The target is a PqqD family protein from Bacillota, or possibly one domain of it. The site spans a set of strands, their adjoining loops and a neighbouring helical surface. The binder is a 124-residue nanobody, and numbering is sequential along each chain.

Target sequence: MKLKNEFITYNTDDRQIMVATDTKLFSGLVKSNETAAFIIDCLKEETDEDSIIEKMLQEYDAPREVIAKDVHLVIEKLKGINAIDA

Starting nanobody sequence: QVQLVESGGGSVQAGGSLRLSCAASGSISSFSILAWFRQAPGKGREGVAVIDDGRPMTDAVKGRFTISQDNAKNTLYLQMNSLKPEDTAMYYCAAYTGKIGPPIYVIPPDFLYWGQGTQVTVSS

All structures and outcomes here come from computed models assessed at the interface, and none is measured. Each variant is built on and compared with the working design, the best one so far.

M57H replaces a CDR2 methionine that rests against target Tyr10, Thr12, Arg15 and Ile17. The model says M57H weakens the interface, and the starting design stays. No reliable pose emerges, but a rigid, polar ring may suit this partly hydrophobic patch less well than a flexible methionine.

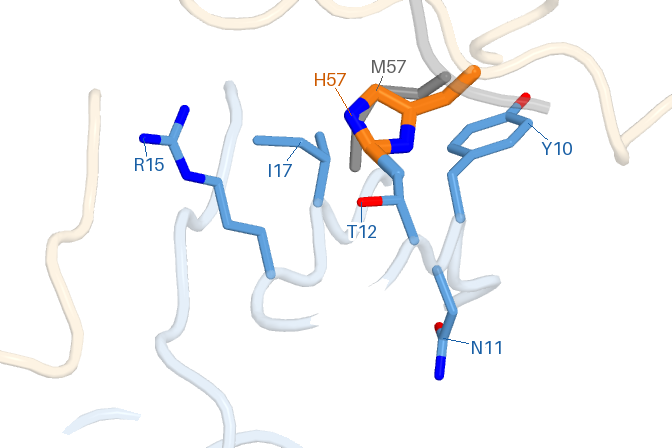
M57H is shown with the old side chain gray, the new one orange and target residues, including Tyr10, Arg15 and Ile17, blue. Only one of the repeated predictions is pictured each time, with dashes for its possible hydrogen bonds; the text follows the consensus of the predictions, so the two can differ.

R55E/D59M alters CDR2, where Arg55 forms a salt bridge with target Asp14 while lying near target Arg15, and Asp59 grazes target Tyr10. The pair is predicted to favor complex formation strongly and becomes the working design. Glu55 forms a salt bridge with target Arg15 and touches Thr12, while Met59 lies against target Tyr10, Ile17 and Val19. The framework also gains contacts with target Asp22 and Ser27. Turning repulsion into attraction and covering hydrophobic strand residues may both help, but their shares cannot be separated.

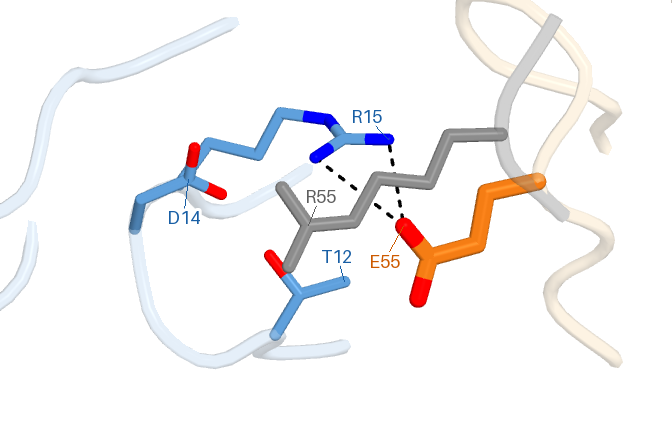
R55E is shown with target Thr12, Asp14 and Arg15.

V106W enlarges a CDR3 valine that sits against target Phe26 and Val30. For this variant, the interface is predicted to bind far worse, so valine stays. The complex cannot be modelled with confidence; the indole may be too large for the space valine occupies.

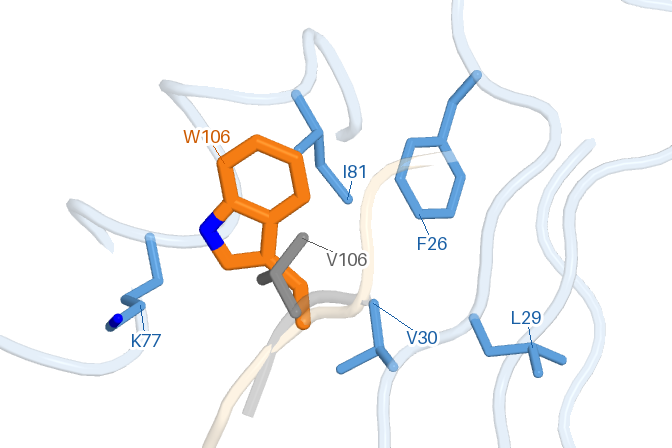
V106W is shown with target Phe26, Leu29, Val30, Lys77 and Ile81.

Y105R changes a CDR3 tyrosine whose backbone hydrogen-bonds to that of target Lys31. Predicted affinity sinks far below that of the working design. The backbone bond survives, but the framework loses contacts with target Asp22 and Ser27. A positive charge near target Lys31, loss of the aromatic ring, or both could be responsible.

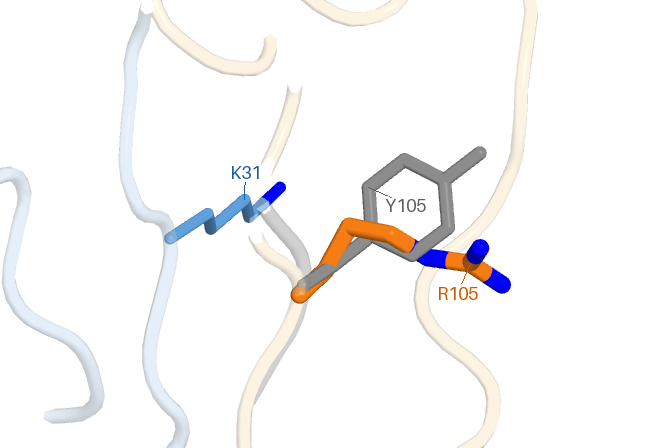
Y105R is shown with target Lys31.

I100G/P103D alters CDR3, where Ile100 leans on target Lys31 and Pro103 touches target Leu73 and pairs with the backbone of Asn33. One would expect this variant to bind far more weakly than the working design. Gly100 makes no lasting contact, and Asp103 adds a hydrogen bond to target Asn33 but lies near the like charge of target Asp70. Lost packing, a looser loop and repulsion are all plausible causes, and neither substitution can be singled out.

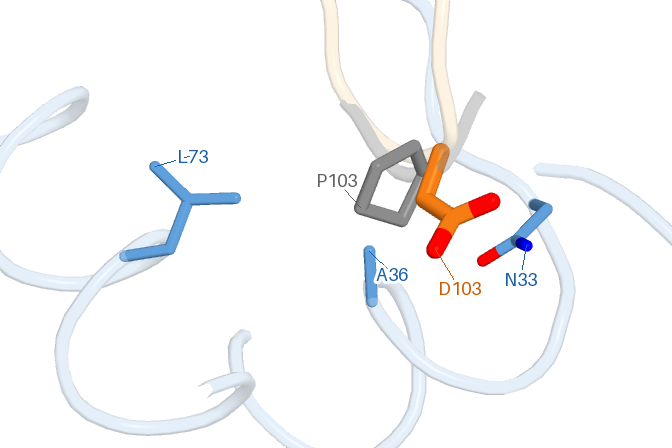
P103D is shown with target Asn33, Ala36 and Leu73.

P103S changes only that proline, with its contacts to target Asn33 and Leu73. The model says P103S strengthens the interface, and it is carried forward. Ser103 keeps the backbone bond and gives up Leu73. Binder Ile104 now reaches target Leu78, although some packing on target Leu29 and Arg15 is lost. Releasing proline's constraint may let the loop settle better against the helix.

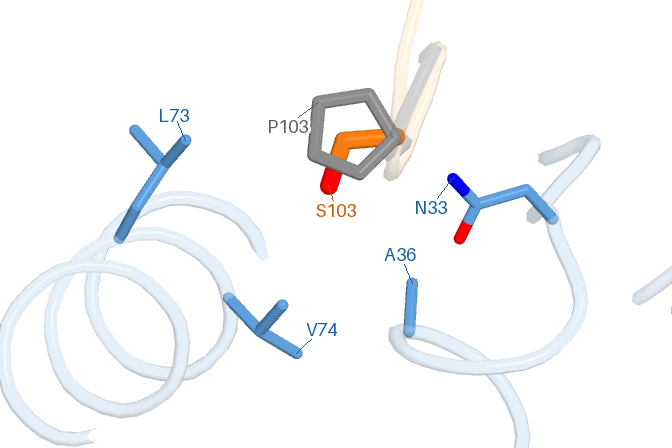
P103S is shown with target Asn33, Ala36, Leu73 and Val74.

I107F replaces a CDR3 isoleucine that meets target Leu29 through both backbone hydrogen bonding and packing. In the prediction it strongly disfavors complex formation and is set aside. With no dependable pose, one can only infer that a branched aliphatic side chain suits this strand pairing better than a broad ring.

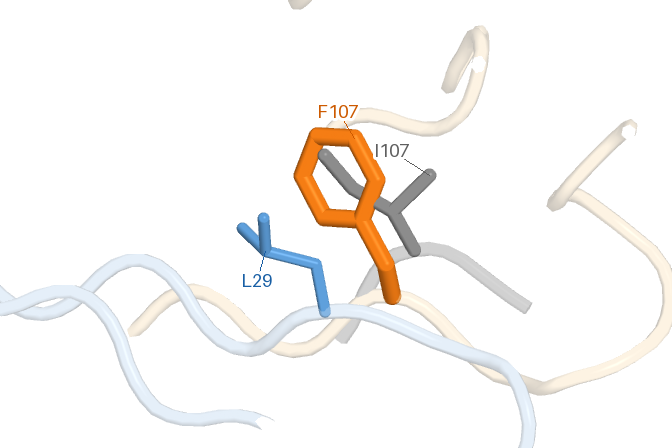
I107F is shown with target Leu29.

P108F replaces a CDR3 proline that only brushes target Phe26 and Gly28. For this variant, the modelled interface binds far worse. Phe108 does pack against target Phe26 and Ile81, but binder Ile33, Phe37 and Glu46 lose their respective contacts with target Leu29, Ser27 and Thr21. The ring seems to gain local contact at the cost of shifting the rest of the nanobody.

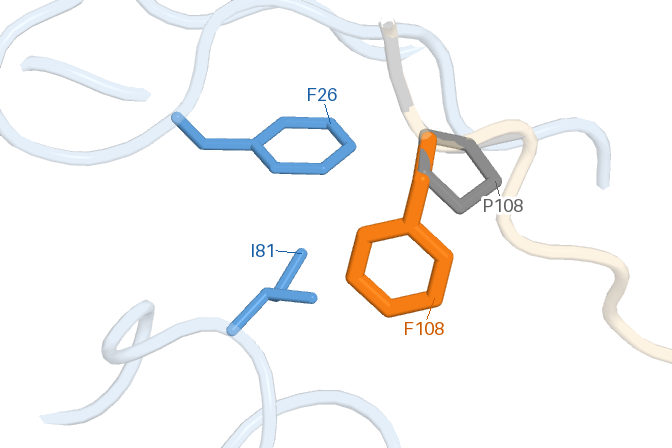
P108F is shown with target Phe26 and Ile81.

V106W is next made in the design carrying Ser103, where Val106 still contacts target Phe26 and Val30. Computed affinity falls far below that of the working design. Again no trustworthy pose results, which suggests that serine at 103 opens no room for tryptophan.

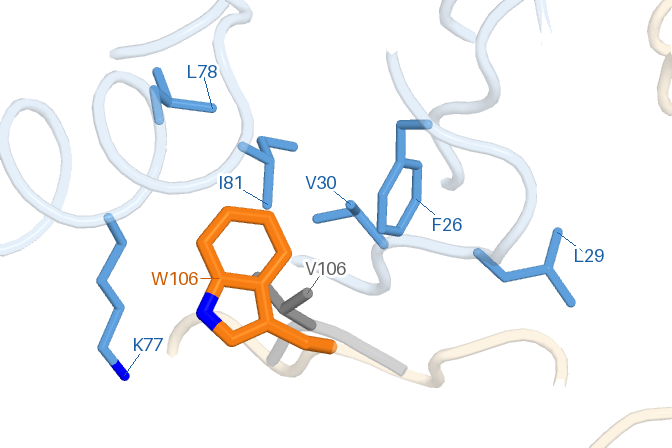
V106W is shown with target residues including Phe26, Val30, Leu78 and Ile81.

I107Y puts tyrosine in place of the isoleucine that pairs with and lies against target Leu29. One would expect this variant to bind far more weakly than the working design. Its placement is uncertain, but the similar result with phenylalanine points to the ring's size or shape more than to the hydroxyl.

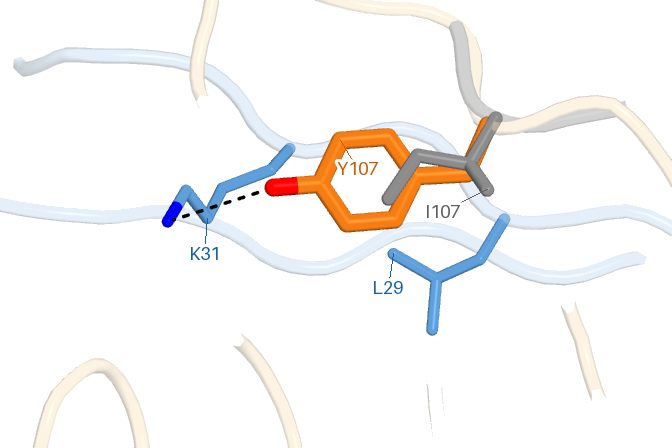
I107Y is shown with target Leu29 and Lys31.

L112N changes a CDR3 leucine that now makes only glancing contact with target Leu29. The model says L112N greatly weakens the interface, so leucine stays. No reliable pose is found, and so light a contact hardly explains the result. Leucine may instead support the fold of CDR3 against the nanobody's own body.

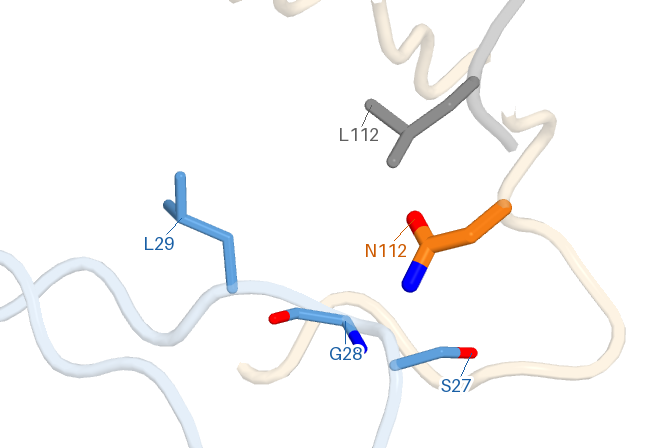
L112N is shown with target Ser27, Gly28 and Leu29.

Y105A shortens the tyrosine whose backbone pairs with target Lys31. It is predicted to disfavor complex formation strongly. The pairing persists and the backbone of binder Pro102 gains a hydrogen bond to target Asn33, but binder Ile104 leaves target Leu78. Since alanine and arginine both fare poorly, the tyrosine side chain itself probably matters, perhaps by shaping the loop.

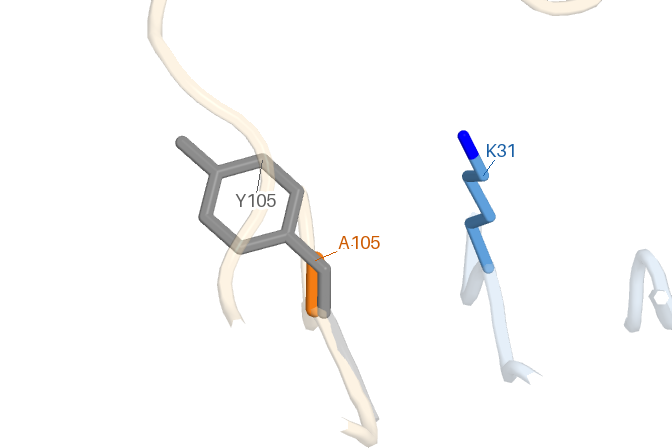
Y105A is shown with target Lys31.

D52G/Y105K changes the same tyrosine along with CDR2 Asp52, which forms salt bridges with target Arg15 and Lys31 and touches Ile17. For this variant, the interface is predicted to bind far worse, and no convincing complex emerges. Removing an acid between basic residues is plausibly costly, but loss of Tyr105 could account for the outcome alone.

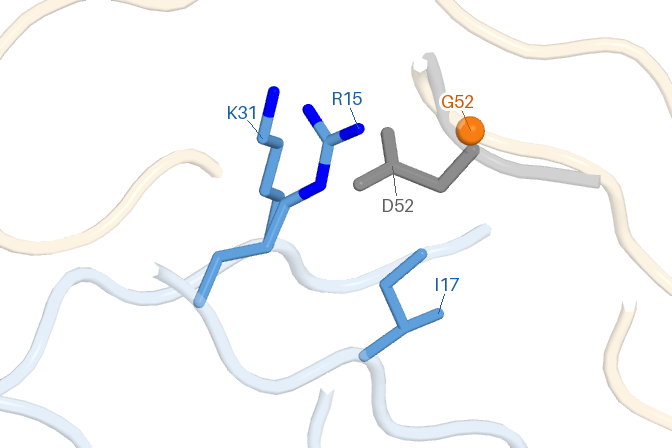
D52G is shown with target Arg15, Ile17 and Lys31.

S103K replaces the serine whose backbone hydrogen-bonds to target Asn33. Predicted affinity stays about level with the working design, which keeps serine. Lys103 retains the backbone bond and adds packing and a salt bridge with target Asp70. The cost of desolvating and ordering a long side chain may offset that attraction.

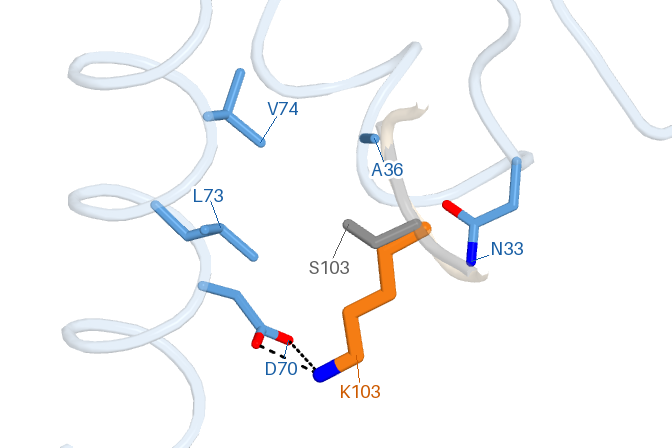
S103K is shown with target residues including Asn33, Asp70 and Leu73.

F111D replaces a CDR3 phenylalanine that has no persistent contact with the target. One would expect this variant to bind more tightly, and it becomes the working design. Asp111 makes no lasting contact either, while binder Met59 extends to target Ile8. The local contacts do not explain the gain, which may be an indirect effect of loop shape or charge.

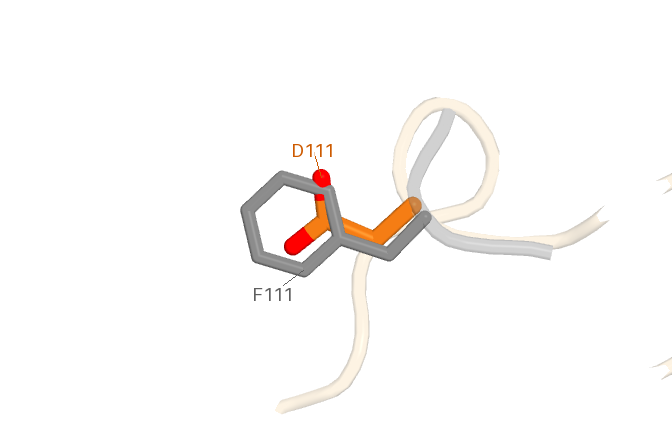
F111D is shown with no target residue close enough to be drawn.

V50T/I104F changes CDR2 Val50, which touches target Ile17, and CDR3 Ile104, which nestles among target Val30, Val74, Lys77 and Leu78. The pair is predicted to disfavor complex formation strongly and is not kept. Thr50 has no stable contact, and Phe104 trades target Leu78 for Ala36. The framework shifts toward target Val19, Thr21 and Thr23, losing packing on Ser27 and Leu29 and the salt bridge to Asp22. Polarity at 50, bulk at 104 or both may be responsible.

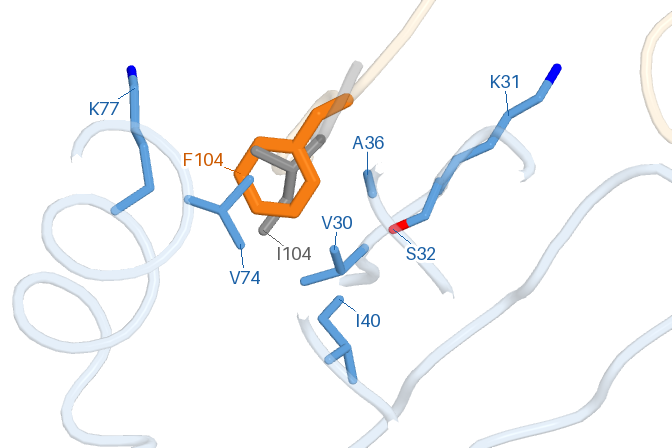
I104F is shown with target residues including Val30, Ala36, Val74 and Lys77.

The best design overall carries R55E/D59M/P103S/F111D. It is predicted to bind far better than the starting nanobody, and its interface is modelled with confidence.

Final nanobody sequence: QVQLVESGGGSVQAGGSLRLSCAASGSISSFSILAWFRQAPGKGREGVAVIDDGEPMTMAVKGRFTISQDNAKNTLYLQMNSLKPEDTAMYYCAAYTGKIGPSIYVIPPDDLYWGQGTQVTVSS

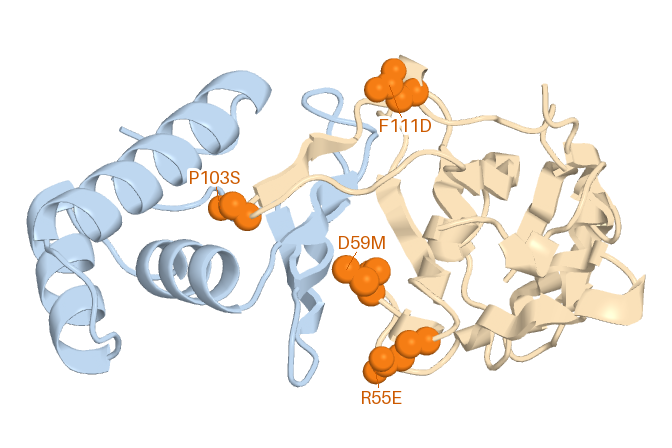
The whole final complex is shown with the target pale blue, the binder pale orange and side chains that differ from the start as orange spheres.

Against this target, the predictions favor a CDR3 whose backbone at 103, 105 and 107 pairs with target Asn33, Lys31 and Leu29. Along that stretch they favor tyrosine at 105 and branched aliphatic side chains at 106 and 107, and probably at 104, which was changed only in a pair. Serine or lysine serves at binder position 103. Further along the loop, aspartate at 111 and leucine at 112 are preferred despite little direct contact.

In CDR2, the favored arrangement places acids at 52 and 55 against the basic patch of target Arg15 and Lys31. Binder Val50, Met57 and Met59 cover the strand surface around target Tyr10, Ile17 and Val19, although only position 57 in this loop was tested alone. The predictions argue against large aromatic rings at binder positions 106 to 108, histidine at 57, and the loss of Tyr105 or Leu112. They also suggest that a new local contact is worth little if the framework loses its contacts with the target loop around Asp22 and Ser27.